# Nanobody edits against an excisionase

The surface covered in this exercise is a stretch of helices and loops with a mix of charged, polar and hydrophobic side chains. It belongs to an excisionase from Pseudomonadota, and the binder is a nanobody.

Target sequence: MDDCDMRARVARQTNPFLTMKQAAFHLGLSLRSFQRLQAAGTGPRGRRHGRSWRFHIDDIEAWSRDSGTGGDHD

Starting nanobody: QVQLVESGGGLVQAGGSLRLSCAASRRTEEIYAMAWFRQAPGKEREFVAKIRWSNGSTTYGDSVKGRFTISRDKGKNTVYLQMDSLKPEDTAVYYCAALGLDYSSGDSEFKDYWGQGTQVTVSS

All structures and outcomes here come from computation, not experiment. Each trial is compared with the baseline, the best design so far. Numbering is sequential along each chain and follows no antibody scheme. Edits always refer to the binder, whose binding loops are CDR1, CDR2 and CDR3.

## Trial 1

Up, down or flat: how does L99E+L101Y+S108N+F110S affect binding?

Prediction: Down. These CDR3 edits replace three hydrophobic side chains with more polar ones and swap serine for asparagine. Neither the starting design nor the variant has a dependable placement on the target, so there are no contacts to compare. The start remains the baseline.

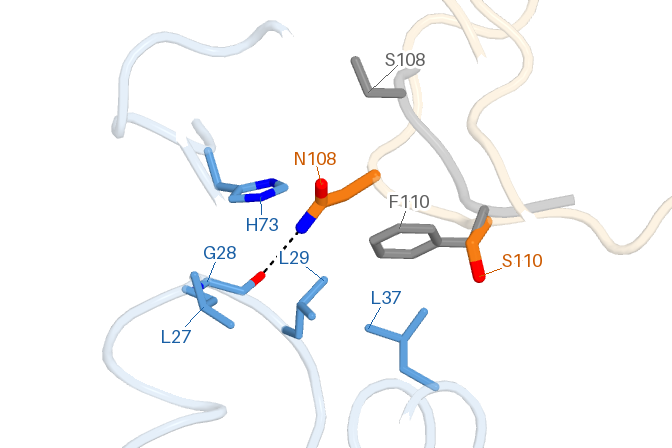
F110S and S108N near target Leu27, Leu29 and His73, with the old binder overlaid on the new pose; old side chains are gray, new ones orange and target residues blue. The close-ups each come from a single predicted structure, whose polar contacts are dashed; the text counts only contacts that most of the models share.

## Trial 2

Is E30I+A97V+F110W harmful or helpful?

Prediction: Harmful, apparently. CDR1 loses a negative charge, and two CDR3 side chains grow larger. The added hydrophobic bulk yields no reliable binding mode, and the set is dropped.

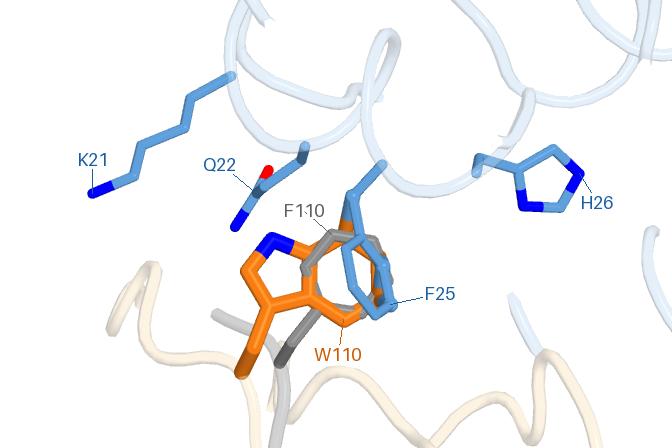
F110W near target Lys21, Gln22, Phe25 and His26, with the old binder overlaid on the new pose.

## Trial 3

How would E30I+Y103L+D112L change the interaction with the target?

Prediction: It would weaken it. One acid in CDR1 and another in CDR3 become aliphatic, as does a CDR3 tyrosine. The binder's position stays uncertain, so contacts cannot explain the decline.

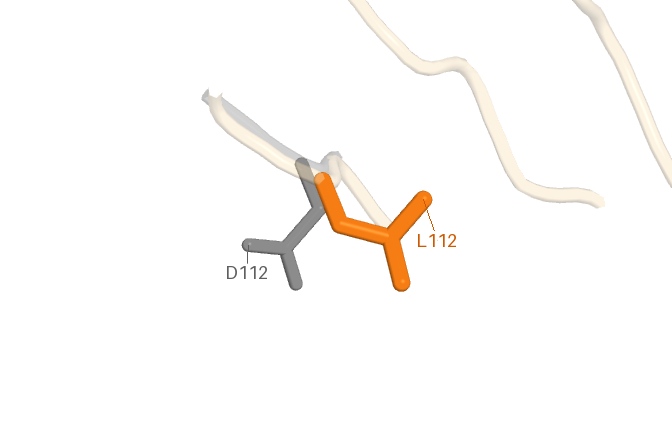
D112L, with the old binder overlaid on the new pose and no target residue near enough to draw.

## Trial 4

What happens to binding with E30I+S108G+K111R+D112L?

Prediction: Binding gets weaker. The same two acids are removed, while CDR3 gains a flexible glycine and trades one basic residue for another. Again no trustworthy complex emerges.

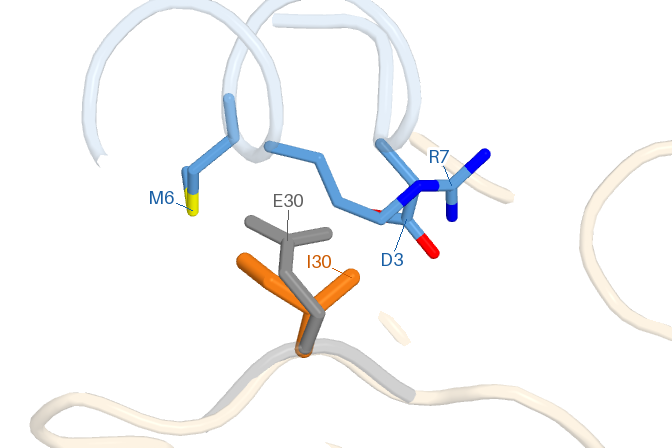
E30I near target Asp3, Met6 and Arg7, with the old binder overlaid on the new pose.

## Trial 5

Would Y32N+S57G+T59N+D112R be a gain or a loss for binding?

Prediction: A loss. CDR1 gives up an aromatic ring, two small polar residues change in CDR2, and a CDR3 charge is reversed. With the placement unresolved, no particular contact can be blamed.

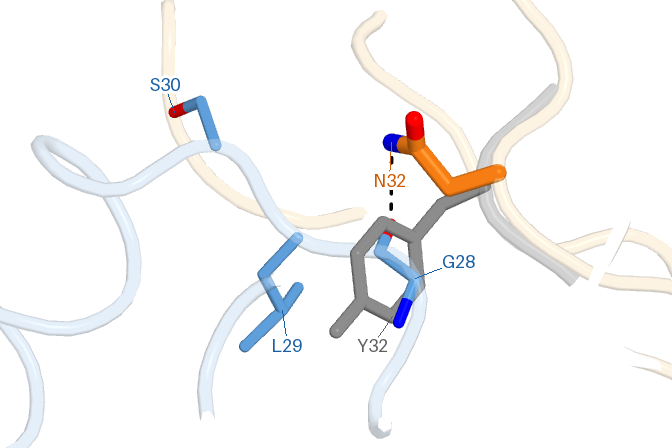
Y32N near target Gly28, Leu29 and Ser30, with the old binder overlaid on the new pose.

## Trial 6

Is the Y32L+S57R+D112Q variant predicted to bind more strongly?

Prediction: No, it appears to bind more weakly. The CDR1 tyrosine becomes leucine, CDR2 gains a positive charge and CDR3 loses a negative one. Both replacements for binder Tyr32 have now been in weaker sets, though neither is tested alone or in a reliable pose.

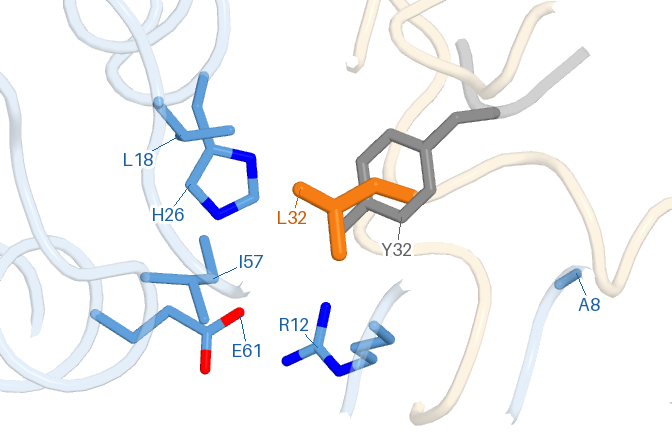
Y32L with target Ala8, Arg12, Leu18 and His26.

## Trial 7

Up, down or flat: what does A97M+F110V+K111T+D112K do to binding?

Prediction: Down. Within CDR3, position 97 lengthens, position 110 loses its ring, and the positive charge shifts from 111 to 112. The model still cannot place the binder with confidence.

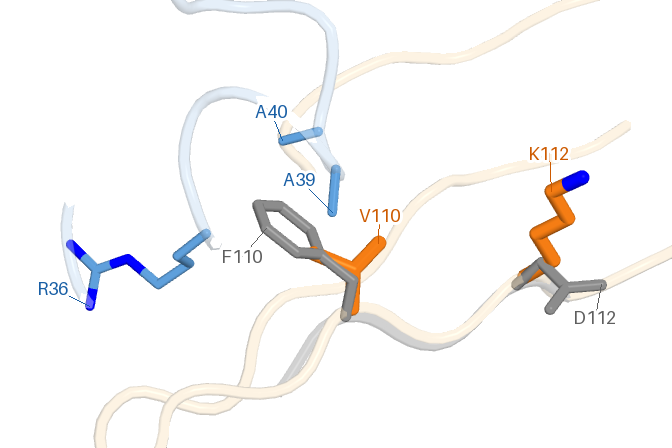
F110V and D112K near target Arg36, Ala39 and Ala40, with the old binder overlaid on the new pose.

## Trial 8

Is A35V+S54T+S57Y+F110L helpful or harmful?

Prediction: Harmful, apparently. One CDR1 and two CDR2 side chains grow, while the CDR3 phenylalanine becomes leucine. The interface remains too uncertain to supply a reason.

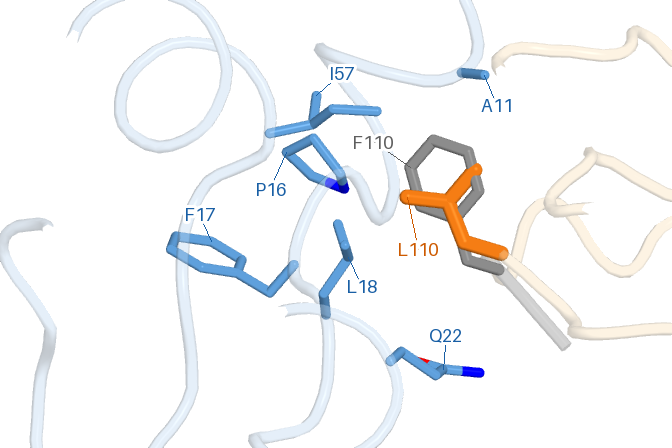
F110L with target Ala11, Phe17, Leu18, Gln22 and Ile57.

## Trial 9

How would R52N+S57Q+E109R change the interaction?

Prediction: It would weaken it. CDR2 takes two neutral amides, losing an arginine, and a CDR3 acid turns basic. Redistributing charge this way leaves the binding mode unsettled.

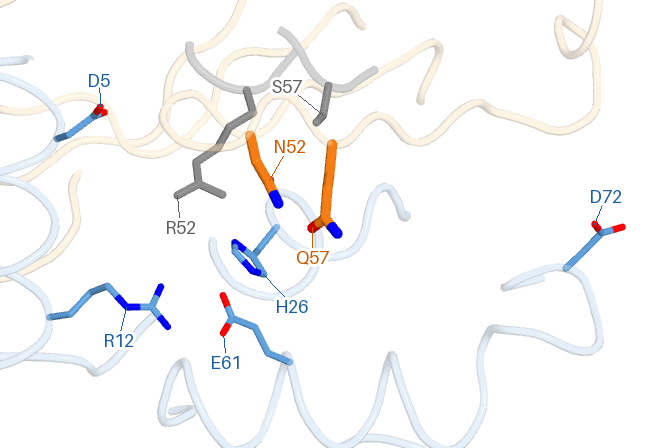
R52N and S57Q with target Asp5, Arg12, His26, Glu61 and Asp72.

## Trial 10

What happens to binding if we go with E30W+T58K+K111T?

Prediction: Binding gets weaker. CDR1 swaps an acid for a large ring, CDR2 gains a lysine and CDR3 loses one. No dependable contacts appear, and the baseline is still the starting design.

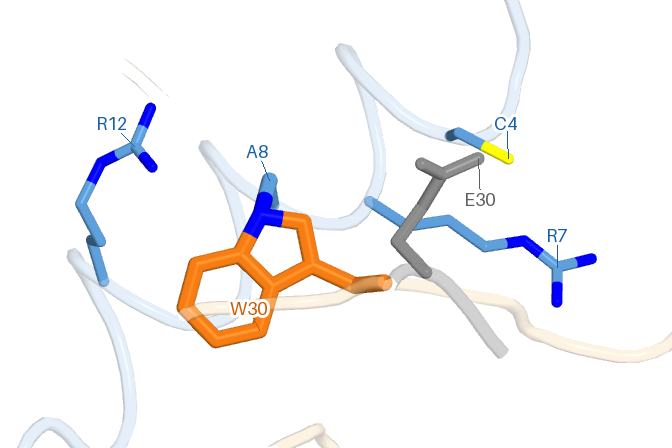
E30W with target Cys4, Arg7, Ala8 and Arg12.

## Trial 11

Would L101I+S108P+F110W be a gain or a loss for binding?

Prediction: A large gain. These three CDR3 edits give the previously unplaced binder a defined pose, and the variant becomes the baseline.

Binder Ile101 rests on target Ala8 and Ala11, small helical residues that leave room for a branched side chain. Binder Pro108 lies against target Ala11 and Thr14, and its backbone hydrogen-bonds to Asn15. Binder Trp110 nestles against target Arg12, Leu18 and Ile57. Its side chain hydrogen-bonds to the backbone of target Asn15, and its own backbone bonds to target Gln22.

Tryptophan offers a broad hydrophobic face plus a ring NH that phenylalanine lacks, and proline may stiffen the loop. Yet F110W is also in the weaker set of trial 2, so the credit belongs to the combination.

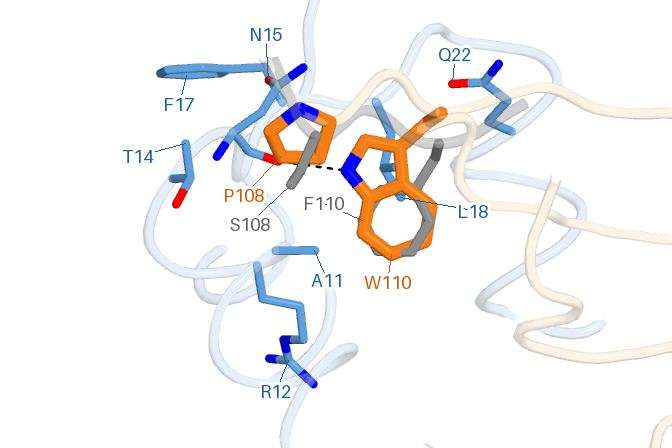
F110W and S108P with target Ala11, Arg12, Thr14, Asn15, Leu18 and Gln22.

## Trial 12

Is the L99F+Y103F+K111R variant predicted to bind more strongly?

Prediction: No, it appears to bind far more weakly. These conservative-looking CDR3 edits cost the binder its defined pose. In the baseline, binder Leu99 fits against target Gln22 and Phe25. Binder Tyr103 contacts target Ala11 and hydrogen-bonds to the backbone of Arg7, while binder Lys111 only grazes target Gln22.

A rigid ring at 99 may fit poorly where leucine sits, and phenylalanine at 103 lacks the bonding hydroxyl. Neither effect is isolated, and the baseline stays.

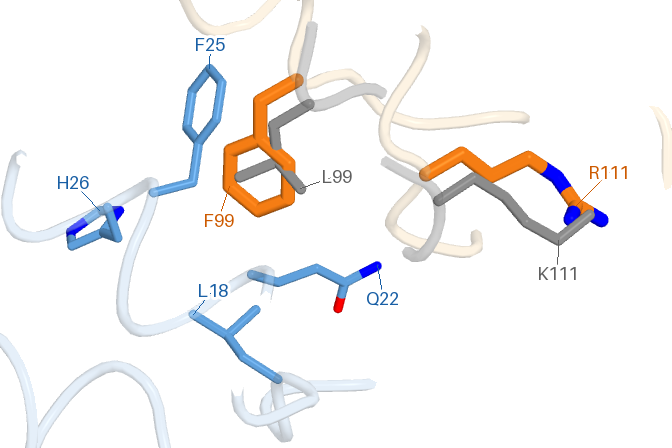
L99F and K111R with target Leu18, Gln22, Phe25 and His26.

## Trial 13

Up, down or flat: how does R52E+S54G+P108L affect binding?

Prediction: Down. In CDR2, binder Arg52 forms salt bridges with target Asp5 and Asp74, whereas glutamate finds no lasting partner. Binder Ser54 touches and hydrogen-bonds to target Asp5, but glycine only brushes Asp2 and Asp5.

In CDR3, Leu108 keeps proline's contact with target Thr14 but loses Ala11 and the backbone bond to Asn15. Any of these losses could contribute, and the set is dropped.

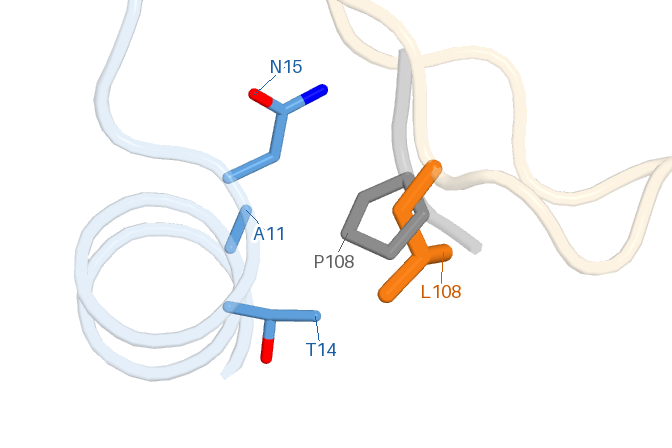
P108L with target Ala11, Thr14 and Asn15.

## Trial 14

Is R52F+T59D+L99T+I101V harmful or helpful?

Prediction: Very harmful, apparently. The pose becomes unreliable, so the baseline stays. In CDR2, phenylalanine cannot make the salt bridges of binder Arg52. Binder Thr59 lightly touches target Gly70, Gly71 and Asp72, so an aspartate there might meet repulsion.

In CDR3, shortening Leu99 and Ile101 plausibly thins the packing on target Gln22 and Phe25 and on Ala8 and Ala11, respectively. The four effects cannot be separated.

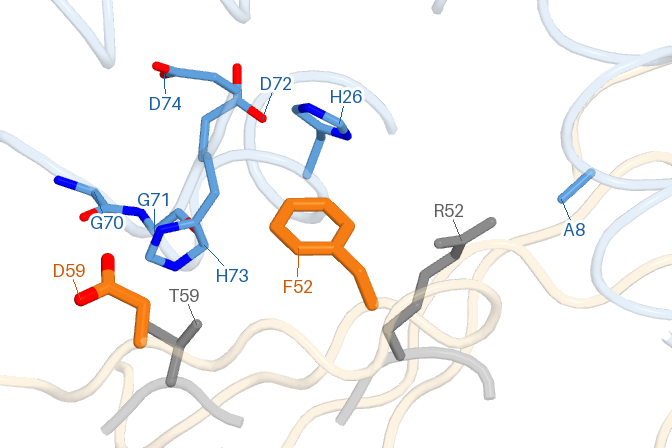
R52F and T59D with target His26, Gly70, Gly71, Asp72, His73 and Asp74.

## Trial 15

How would E30I+A33S+D112L change the interaction with the target?

Prediction: It would strengthen it greatly, making this the new baseline. In CDR3, Asp112 touches and hydrogen-bonds to target Gln22. Leucine gives up that bond but spreads across target Lys21, Gln22 and Phe25, a plausible match for the aromatic ring and the nonpolar stems of its neighbors.

In CDR1, Ile30 keeps glutamate's packing on target Cys4 and Arg7 without the salt bridge to Arg7. Ser33, like the alanine before it, only skims target Phe25.

Elsewhere, binder Lys74 gains a salt bridge to target Asp5, and binder Tyr103 a hydrogen bond to the backbone of target Ala11. Binder Arg52 and Ser54 lose their bonds to target Asp5, and Arg52 now lies near the like-charged target Arg12. Binder Tyr32 leaves target His26.

E30I and D112L also appear together in the weaker sets of trials 3 and 4. Their value may depend on the CDR3 established in trial 11, or on the accompanying edits.

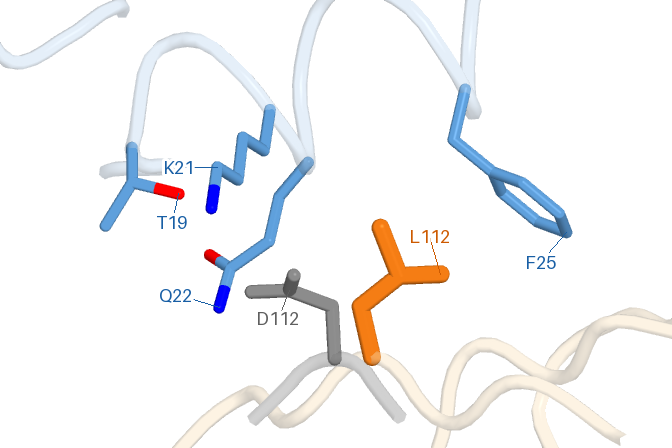
D112L with target Thr19, Lys21, Gln22 and Phe25.

## Trial 16

What happens to binding with S33I+R52N+A97W+L112Q?

Prediction: Binding gets much weaker. The defined pose is lost, and the set is dropped. Binder Ser33 in CDR1 and Ala97 and Leu112 in CDR3 all border target Phe25. Enlarging the first two may crowd that ring, while glutamine at 112 offers it a more polar partner.

In CDR2, asparagine removes the charge that pairs with target Asp74, but also the one that sits near target Arg12. No single cause is established.

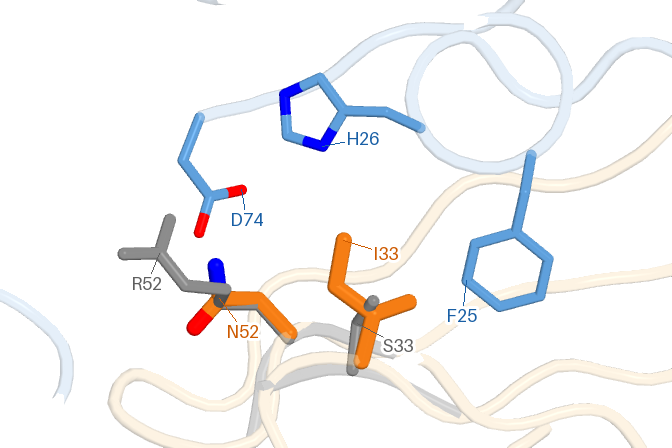
R52N and S33I near target Phe25, His26 and Asp74, with the variant overlaid on the earlier design's pose.

## Trial 17

Would R52E+A98M+Y103L+D107P be a gain or a loss for binding?

Prediction: A gain, and the variant becomes the baseline. In CDR2, Glu52 only brushes target His26, giving up both arginine's salt bridge to target Asp74 and its unfavorable approach to target Arg12.

In CDR3, Leu103 still leans on target Arg7 but loses tyrosine's packing on Ala11 and its hydrogen bonds to the Arg7 and Ala11 backbones. Met98 grazes target Phe25 as alanine did, and neither aspartate nor proline at 107 holds a steady contact.

The new contacts arise at unedited positions. Binder Lys50 meets target His26, and binder Thr58 and Tyr60 form backbone-to-backbone hydrogen bonds with target Asp74 and Asp72, respectively. Binder Ile30 loses target Cys4.

Relieved repulsion and a better-seated target tail could explain the gain. However, R52E is in a weaker set in trial 13, and Y103L in trial 3, so neither is shown to help alone.

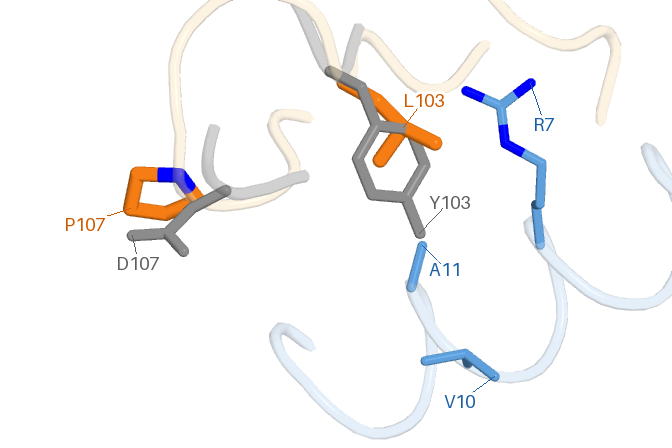
Y103L and D107P with target Arg7, Val10 and Ala11.

## The best design

The trial 17 variant is the overall best, carrying the edits of trials 11, 15 and 17. It is predicted to bind far better than the start, with a confidently modelled interface.

Final nanobody: QVQLVESGGGLVQAGGSLRLSCAASRRTEIIYSMAWFRQAPGKEREFVAKIEWSNGSTTYGDSVKGRFTISRDKGKNTVYLQMDSLKPEDTAVYYCAMLGIDLSSGPPEWKLYWGQGTQVTVSS

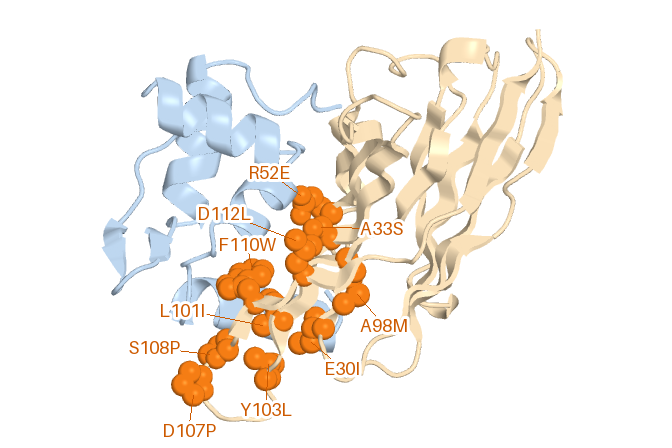
The whole final complex, with the target pale blue, the binder pale orange and side chains that differ from the start as orange spheres.

## What this target wants

The predictions favor a largely hydrophobic CDR3 that also makes a few hydrogen bonds. Tryptophan at binder position 110 packs against target Arg12, Leu18 and Ile57 and bonds to Asn15. Proline at 108 and isoleucine at 101 cover the patch around target Ala11, while aliphatic residues at 30 and 103 lie against target Arg7. Binder Tyr32 touches target Ala8 and hydrogen-bonds to Arg12.

Around target Phe25, the favored pattern is leucine at binder positions 99 and 112, small residues at 33, 35 and 97, and the framework ring of Phe37.

Polar contacts complete the modelled interface. Binder Lys50, Thr58 and Tyr60 hydrogen-bond to the backbone of target His26 and the acidic tail. In the framework, binder Lys74 pairs with target Asp2 and Asp5, binder Lys65 with target Asp72, and binder Glu44 with target Arg36.

The predictions disfavor sets that enlarge binder positions 33 and 97, replace Leu99 or Pro108, shorten Ile101, or make Leu112 polar. Because every edit is tested in company, these preferences apply to combinations. Preserving every salt bridge is not required: the favored design gives up those at binder positions 30 and 52.